Student: A tryptophan stands out on a helix near the start of our target, an IS4 family transposase from Rickettsieae. The target reads: MIIAWRVLFLTYIGRYHPSLSCELFYEEVEWKSVYIIAYKKPPPNNAPSIGKINKIIAGFGGFLNRKSDKAPGIKSMWIGLQRLRDFTLPFKTFNSLKTYG

Our starting antibody Fv is: VH: QVQLVQSGGGVVQPRRSLRLSCAASGFTSKRIFMHWVRQAPGKGLEWVAVITYDGAIKYYADSVKGRFTVSRDNSKNTLYLQMNSLRAEDTSVYYCARMELRPSGGFRTMTGLDTWGQGTLVTVSS VL: QPVLTQPPSASGSPGQRVTISCSGSSSNFEFLPVNWYQQLPGTAPKLLIYSNDKRPSGVPDRFSGSKSGTSASLAISGLQSEDEAVYYCAAFDFIDGFRTVFGGGTKLTVL

Backbone model:
């Protein structure tokens, strides 16, 4: 279960400090899984920014990322983070995360 | 096992400069934010500055902005506070403190200031 | 950023339960995690509670934290003489920088 203040924290960091590396806030398996799900390609060696990753995660929750749109809101981030957790949990359990690296 | 050992304090005249050091041991991590917190004699805690691990993001309290600079040398695992244009009001015990982003439920979340240095007294007097 | 207000003092007898309040002046306080620090005389502060209600390793379970709306509380049950200290609430303000905002502190006396 994702605790609400953590969703707020990640959302606000992506809004106000979008250039920070996402690896400060996400485990390697999470942000690499975002990349694999979104792009269906091997993830890069260098972690992307938190702003970029949050937009992709929010897209799993309905964020459209149009030019007029602000950074993702709380609702789209909450849904997106839950879907990301649902995807990554089985891999952590079976130690299958090495296939992404 | 995590320790923060501070140095560099002392008595200094107003308008002079001083540099404080805070050496960390027992850890290295891109996920550590370092803080400076000060406490004037008989007073409460006042946050002074924070720096991210890579040094790219720094924030300062309004009372010190433009006069103090936080920095770090990750090869020495050491945090610095350069204090310029010192005033009597800067007299305090200065603490360095660590905030870690640690795993929680598949994501990282911040702790509080979970490790503190021993404190370094800076006295600004004529 | 929020102003955190604590009573300047509190007291209790050994074995009793004491609570220390912390109220935030800003609606943003509701969404900020609250930490509590204990400062024994002549020592550096020590983290007692983080993320509103979590205890770091080594902190006895007689210390507990809670938060509701714009108010947070530290409870100390089974009060002991070594609990005599100054207690600070703090909010980590990640909305306008990564700064910690401290309350004024509460001096706890064990009678």
């Amino acid at each position: 279960m994702i605790i609400a203040w953590r969703v707020l924290f990640l959302t606000y960091i992506g809004r106000y400090h979008p250039s920070l590396s996402c690896e400060l806030f996400y485990e390697e398996v999470e942000w690499k899984s975002v990349y694999i799900i979104a792009y269906k390609k091997p993830p890069p060696n260098n972690a992307p920014s938190i702003g970029k990753i949050n937009k992709i995660i929010a897209g799993f929750g309905g964020f459209l990322n149009r030019k007029s749109d602000k950074a993702p809101g709380i609702k789209s981030m909450w849904i997106g983070l839950q879907r990301l957790r649902d995807f990554t949990l089985p891999f952590k359990t079976f130690n299958s995360l090495k296939t992404y690296g | 096992q995590v320790q923060l050992v501070q140095s560099g304090g002392g008595v200094v005249q107003p308008r002079r400069s001083l540099r404080l050091s805070c050496a960390a041991s027992g850890f290295t991590s891109k996920r550590i934010f370092m803080h400076w917190v000060r406490q004037a004699p008989g007073k409460g805690l006042e946050w002074v500055a924070v720096i991210t691990y890579d040094g790219a993001i720094k924030y300062y309290a309004d009372s010190v902005k433009g006069r103090f600079t936080v920095s770090r040398d990750n090869s020495k695992n050491t945090l610095y506070l350069q204090m310029n244009s010192l005033r009597a009001e800067d007299t305090s015990v200065y603490y360095c403190a660590r905030m870690e982003l640690r795993p929680s439920g598949g994501f990282r979340t911040m702790t509080g200031l979970d490790t503190w240095g021993q404190g370094t007294l800076v006295t600004v007097s004529s | 950023q929020p102003v955190l207000t604590q009573p300047p003092s509190a007291s209790g007898s050994p074995g009793q339960r004491v609570t220390i309040s912390c109220s935030g002046s800003s609606s943003n306080f509701e969404f900020l995690p609250v930490n509590w620090y204990q400062q024994l005389p002549g020592t550096a502060p020590k983290l007692l509670i983080y993320s509103n209600d979590k205890r770091p390793s080594g902190v006895p379970d007689r210390f507990s934290g809670s938060k509701s709306g714009t108010s947070a509380s530290l409870a100390i049950s089974g009060l002991q003489s070594e609990d005599e200290a100054v207690y600070y609430c703090a909010a980590f303000d990640f909305i306008d920088g990564f700064r910690t905002v401290f309350g004024g502190g509460t001096k706890l006396t064990v009678l």

Tutor: That is Trp5. Target residues go unprefixed, while H: and L: mark the binder's heavy and light chains, each numbered sequentially. All structures and binding effects here are computed, not measured, and may be mistaken.

Student: Could aspartate in place of H:Phe107 and leucine in place of H:Arg108 cost the binder some grip?

Tutor: No, the predicted grip tightens, and this mutant becomes the template. The starting design has no reliable pose. Now, in CDR-H3, H:Leu108 rests against Trp5, Arg6 and Phe9, while H:Asp107 only grazes Arg6. Leucine plausibly suits those rings and avoids charge repulsion with Arg6, though the two substitutions share the credit.

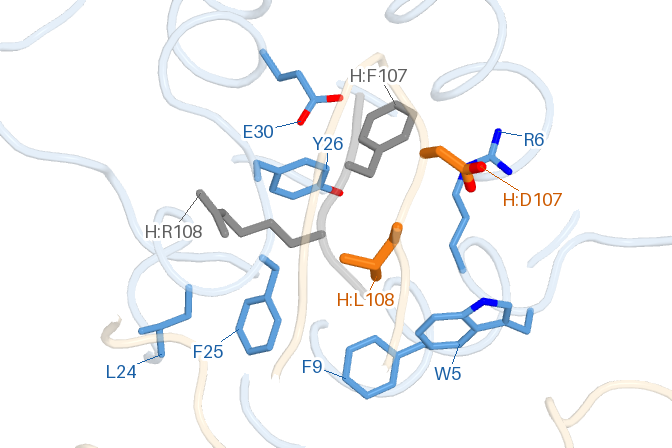
Leucine at H:108 and aspartate at H:107 near Trp5, Arg6 and Phe9, with old side chains gray, new ones orange and target residues blue. These views use one predicted model apiece and draw its polar contacts as dashes; the discussion ignores those that don't recur across predictions.

Student: Tell me whether glutamate in place of H:Gly105, leucine in place of H:Met110 and tryptophan in place of L:Phe94 affect binding.

Tutor: They seem to: predicted binding weakens, so the template stays. Position H:105 loses its backbone hydrogen bond to Glu27, H:110 lets go of Phe9, and L:94 trades Trp5 for Tyr12. Glutamate may also sit poorly beside an acidic stretch.

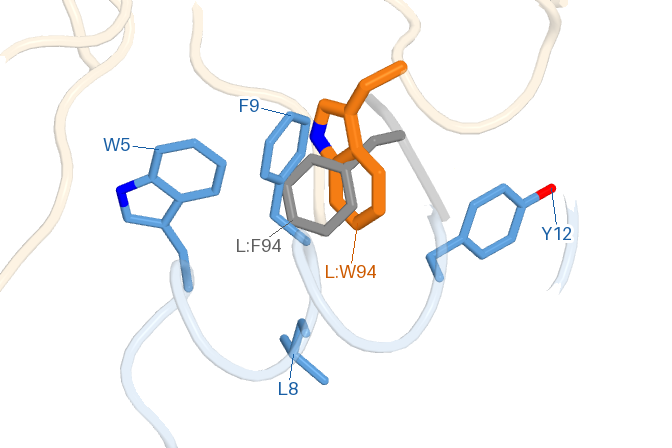
Tryptophan at L:94 with Trp5, Leu8, Phe9 and Tyr12.

Student: Is binding diminished with serine in place of H:Ala56, isoleucine in place of L:Phe31 and leucine in place of L:Pro33?

Tutor: No; it is predicted to be greatly enhanced, making this the new template. In CDR-L1, L:31 leaves Leu8, lies against Tyr12 and hydrogen-bonds through the backbone to Trp5. L:33 still touches Trp5, and H:56 remains peripheral. Nearby, L:Phe94 gains Tyr12 and Ile13, suggesting that the light chain sits more snugly along the helix.

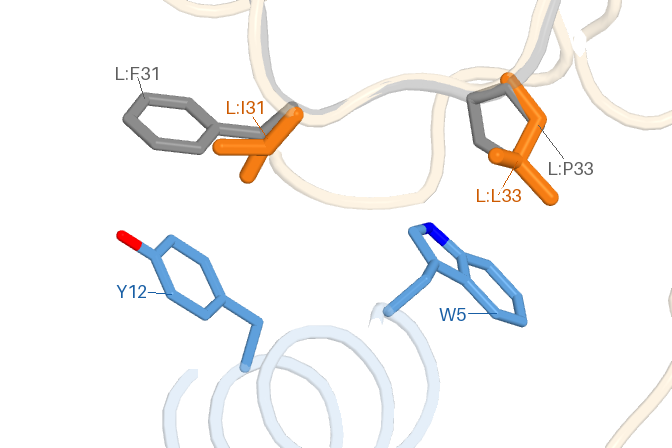
Isoleucine at L:31 and leucine at L:33 with Trp5 and Tyr12, the old binder overlaid on the new pose.

Student: Could glutamate in place of H:Met34, phenylalanine in place of H:Met110 and isoleucine in place of L:Thr100 loosen the grip?

Tutor: Yes, it loosens in the prediction, and we keep the template. H:110 retains Trp5 and Phe9, and the other two positions make no lasting target contact before or after. Yet L:Ile31 loses Tyr12 and L:Phe94 loses Ile13 and His17, so the effect may be indirect.

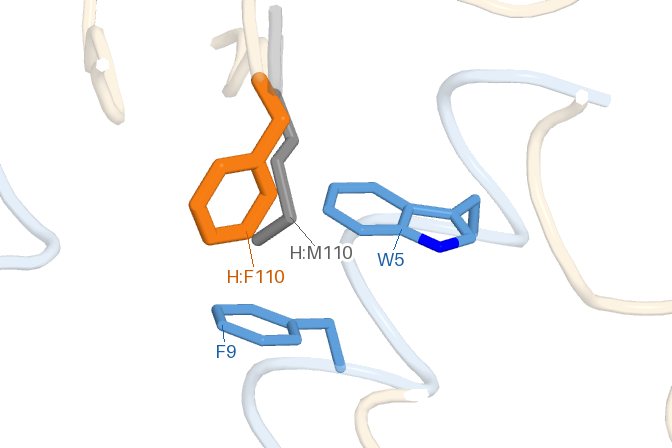
Phenylalanine at H:110 with Trp5 and Phe9.

Student: Do asparagine in place of H:Arg31, leucine in place of H:Gly105 and leucine in place of L:Phe98 affect binding?

Tutor: They don't appear to in the model, so none is adopted. H:31 loses its hydrogen bonds to the Glu23 and Tyr26 backbone, and L:98 withdraws from Ile13, His17 and Leu20. H:105 exchanges its Glu27 bond for packing against Glu30, Thr88 and Lys92, perhaps compensating.

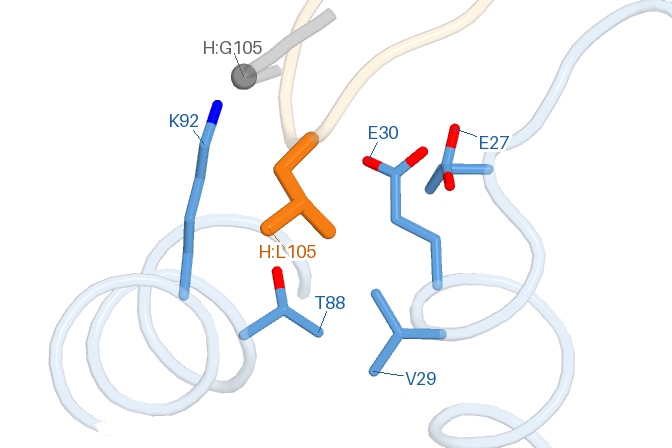
Leucine at H:105 with Glu27, Glu30, Thr88 and Lys92.

Student: Is binding diminished with histidine in place of H:Arg31, tryptophan in place of L:Ile31 and methionine in place of L:Phe94?

Tutor: Yes, sharply, by prediction, and the template stands. H:31 again loses its hydrogen bonds. L:31 abandons Trp5 and Tyr12 for Ala4 and Leu8, and L:94 gives up Ile13 and its backbone bond to His17. Since the previous mutant tolerates losing the arginine, the light chain is the likelier cause.

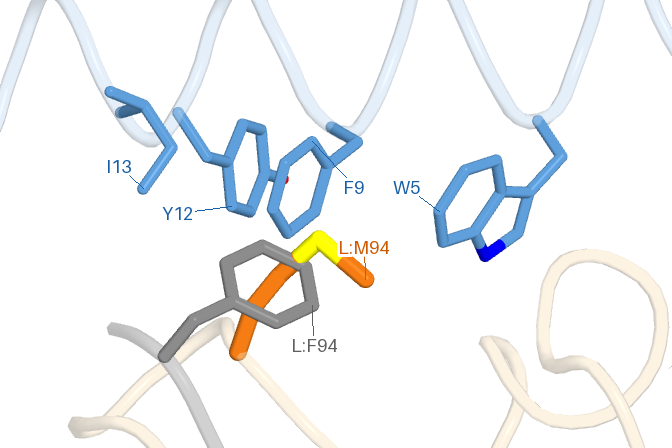
Methionine at L:94 with Trp5, Phe9, Tyr12 and Ile13.

Student: Could tryptophan in place of H:Lys30, threonine in place of H:Ser104 and arginine in place of H:Gly105 cost some grip?

Tutor: No, the expected grip stays about the same, as does the template. H:30 gives up a salt bridge with Glu23 but lies against both Glu23 and Leu24. H:104 still only brushes the target, while H:105 keeps its Glu27 bond and adds Val29.

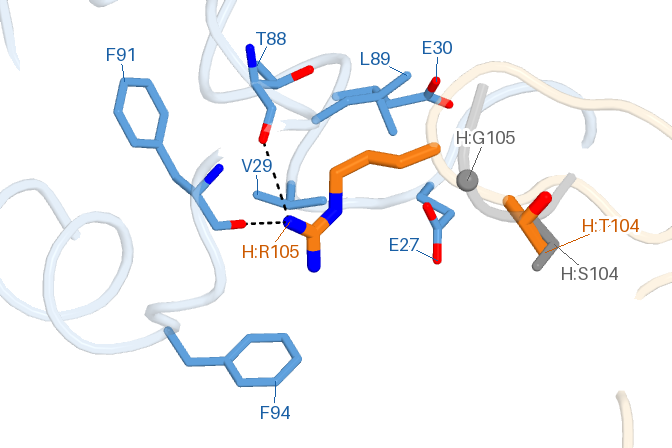
Arginine at H:105 and threonine at H:104 near Glu27, Val29 and Glu30.

Student: Tell me whether phenylalanine in place of both H:Met110 and H:Leu113 affects binding.

Tutor: Not appreciably in the prediction, so neither is kept. H:110 covers Trp5 and Phe9 with either side chain, and H:113 stays off the target. This suggests that the earlier loss involving H:Phe110 owes more to its companion substitutions.

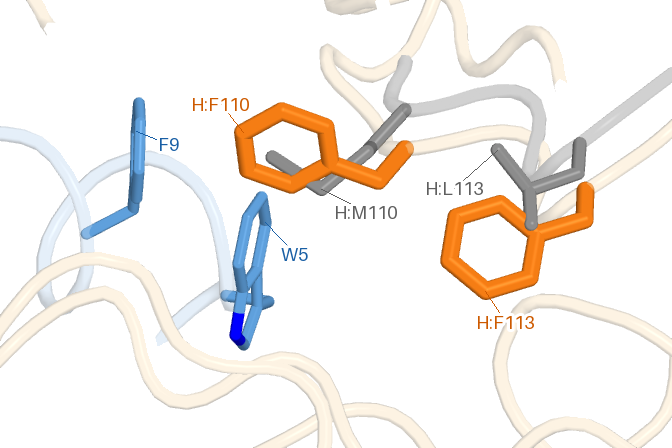
Phenylalanines at H:110 and H:113, with Trp5 and Phe9.

Student: Is binding diminished on restoring phenylalanine in place of H:Asp107, arginine in place of H:Leu108 and proline in place of L:Leu33?

Tutor: Yes, the model has it heavily diminished, so the template holds. H:108 surrenders its packing with Trp5, Arg6, Phe9 and Leu10, and merely skims Arg6, a like charge. H:107 moves onto Leu81 and Arg85, apparently without making up for that. L:33 still meets Trp5, so its share is unclear.

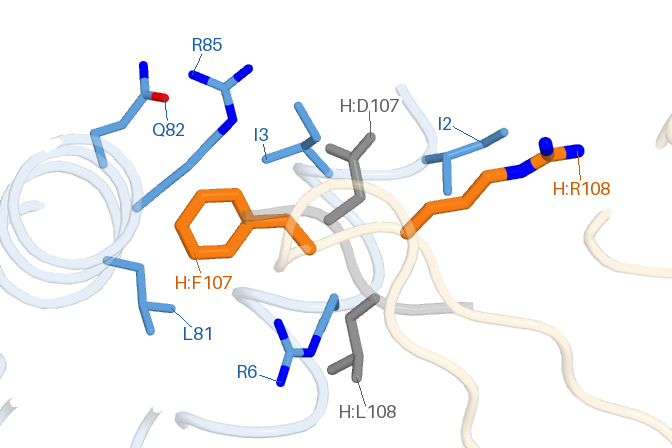
Arginine at H:108 and phenylalanine at H:107 near Arg6, Leu81 and Arg85, the old binder overlaid on the new pose.

Student: Could tyrosine in place of H:Glu100 and glutamate in place of L:Gly97 weaken the hold?

Tutor: Yes, the computed hold weakens, and both are dropped. H:100 has no stable target contact either way, and L:97 loses only a faint touch on His17. H:Pro103 slips off Phe25 and Tyr26, but that also happens in mutants that fare like the template, so the contacts leave this unexplained.

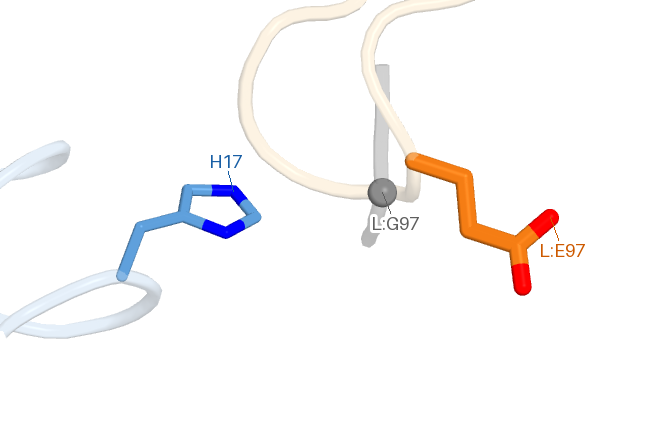
Glutamate at L:97 with His17.

Student: Do asparagine in place of H:Arg31, arginine in place of H:Pro103 and phenylalanine in place of H:Met110 affect binding?

Tutor: Predicted binding hardly moves, and the template remains. H:31 loses its bonds to the Glu23 and Tyr26 backbone, but H:Arg103 forms them instead, while keeping proline's contact with Phe25. Those backbone groups seem to accept a donor from either loop. H:110 retains Trp5 and Phe9.

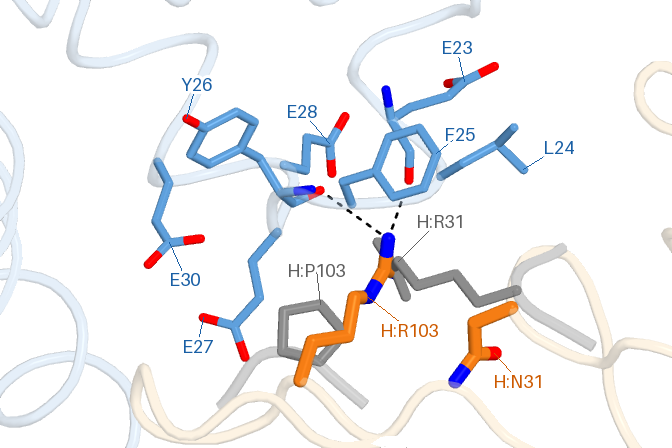
Arginine at H:103 and asparagine at H:31 with Glu23, Leu24, Phe25 and Tyr26.

Student: Is binding diminished with tyrosine in place of H:Ser104 and glycine in place of H:Leu108?

Tutor: No, it is modelled as roughly undiminished, and the template is unchanged. H:108 loses its packing, leaving a backbone bond to Arg6. The pose shifts, and H:104 goes from brushing Glu27 to resting against Glu30 and Arg85. The leucine thus seems dispensable here, perhaps because the tyrosine compensates.

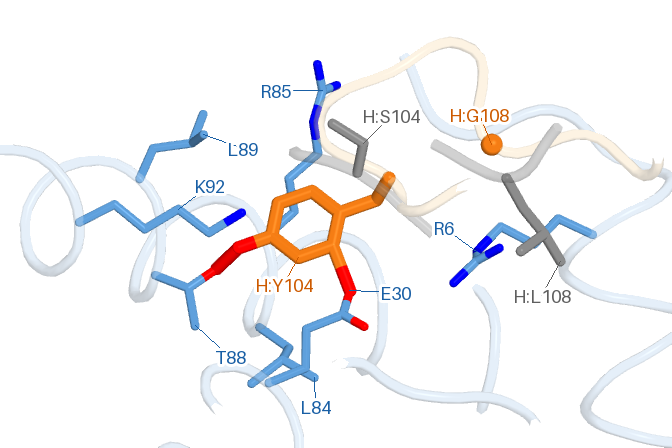
Tyrosine at H:104 and glycine at H:108 near Arg6, Glu30 and Arg85, the old binder overlaid on the new pose.

Student: Could lysine in place of H:Tyr59, valine in place of H:Gly106 and tryptophan in place of L:Phe94 cost some grip?

Tutor: No, the predicted grip is much as before, so nothing carries forward. H:59 loses a marginal touch on His17, and H:106 swaps its Arg6 backbone bond for contact with Arg85. L:94 trades Ile13 and His17 for Leu8 but still covers Trp5, Phe9 and Tyr12, as a broad aromatic ring can.

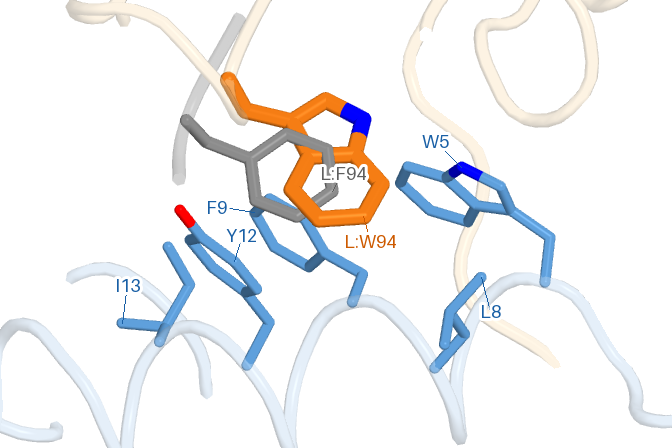
Tryptophan at L:94 with Trp5, Leu8, Phe9, Tyr12 and Ile13.

Student: Tell me whether threonine in place of H:Leu101, tryptophan in place of L:Phe94 and leucine in place of L:Gly97 affect binding.

Tutor: They aren't predicted to, and we stay with the template. H:101 loses Phe9, keeps Phe25 and gains a hydrogen bond to the Leu24 backbone, which threonine's hydroxyl can supply. L:94 holds Phe9 and Tyr12 and adds Leu8, but releases Trp5, Ile13 and His17. L:97 drifts from His17.

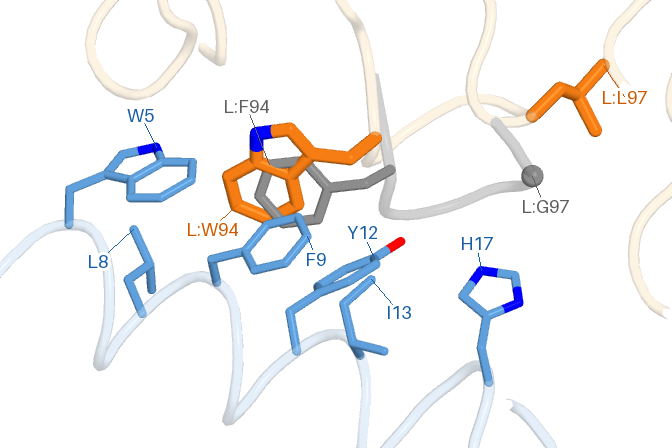
Tryptophan at L:94 and leucine at L:97, with Leu8, Phe9, Tyr12 and His17.

Student: Is binding diminished with tyrosine in place of L:Leu33 and threonine in place of L:Gly97?

Tutor: Yes, severely in the prediction, so the template is retained. L:33 still touches Trp5, but neighbouring L:Ile31 loses both Trp5 and Tyr12. L:97 leaves His17, as it does with the tolerated leucine. The bulky tyrosine may therefore be displacing CDR-L1, though it isn't isolated.

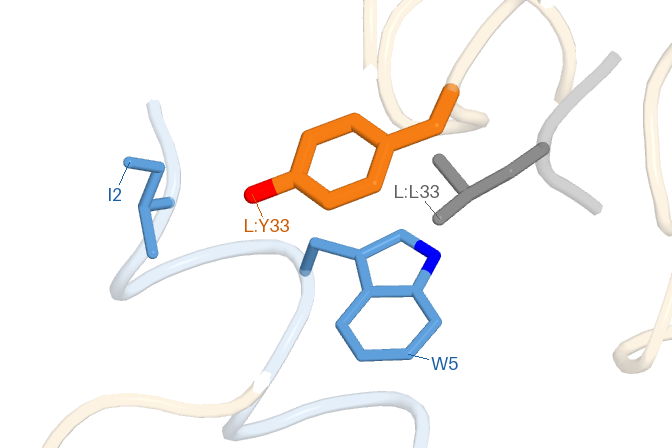
Tyrosine at L:33 with Ile2 and Trp5.

Student: Could methionine in place of H:Leu108, phenylalanine in place of L:Ile31 and glycine in place of L:Ile95 loosen the grip?

Tutor: Yes, the modelled grip loosens, and these are set aside. Methionine preserves leucine's contacts, which points toward the light chain. There L:31 leaves Trp5 and Tyr12 for Leu8, and L:95, stripped of its side chain, loses Tyr16 and nearly all hold on Tyr12.

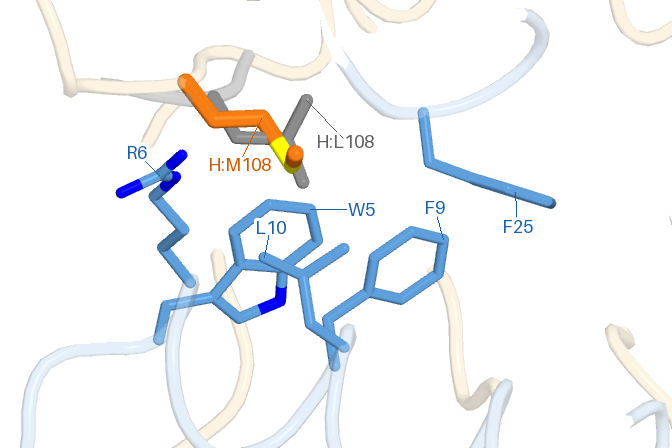
Methionine at H:108 with Trp5, Arg6, Phe9 and Leu10.

Student: Which design comes out best overall?

Tutor: The template with H:Ser56, H:Asp107, H:Leu108, L:Ile31 and L:Leu33. It is predicted to bind far better than the start, with moderate confidence in its interface: VH: QVQLVQSGGGVVQPRRSLRLSCAASGFTSKRIFMHWVRQAPGKGLEWVAVITYDGSIKYYADSVKGRFTVSRDNSKNTLYLQMNSLRAEDTSVYYCARMELRPSGGDLTMTGLDTWGQGTLVTVSS VL: QPVLTQPPSASGSPGQRVTISCSGSSSNFEILLVNWYQQLPGTAPKLLIYSNDKRPSGVPDRFSGSKSGTSASLAISGLQSEDEAVYYCAAFDFIDGFRTVFGGGTKLTVL

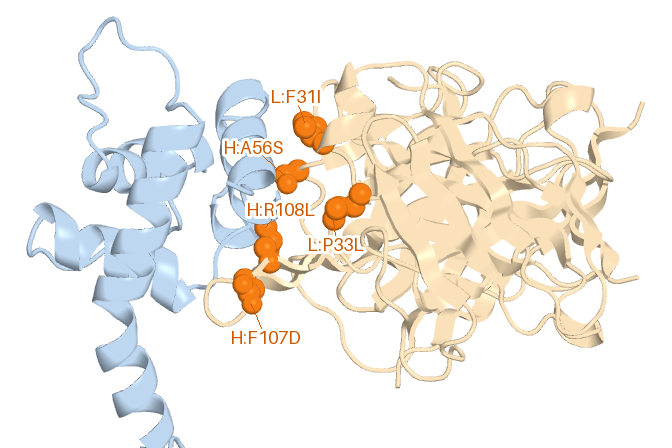
The final complex, target pale blue and binder pale orange, with side chains that differ from the start as orange spheres.

Student: What does this target want from a binder?

Tutor: The predictions favor nonpolar cover for the helix bearing Trp5, Phe9, Tyr12 and Ile13. That means aliphatic side chains at L:31, L:33 and L:95, an aromatic at L:94, leucine at H:108, and methionine or phenylalanine at H:110. Around Glu23 to Glu27 they are more permissive: H:Lys30 and H:Arg31 supply polar bonds and H:Leu101 and H:Pro103 supply packing, but each is replaceable in some combination.

They disfavor mutants with aromatics at L:31, tyrosine or proline at L:33, arginine at H:108, or glutamate at H:34, H:105 or L:97. Since every substitution comes with others, these preferences remain inferences.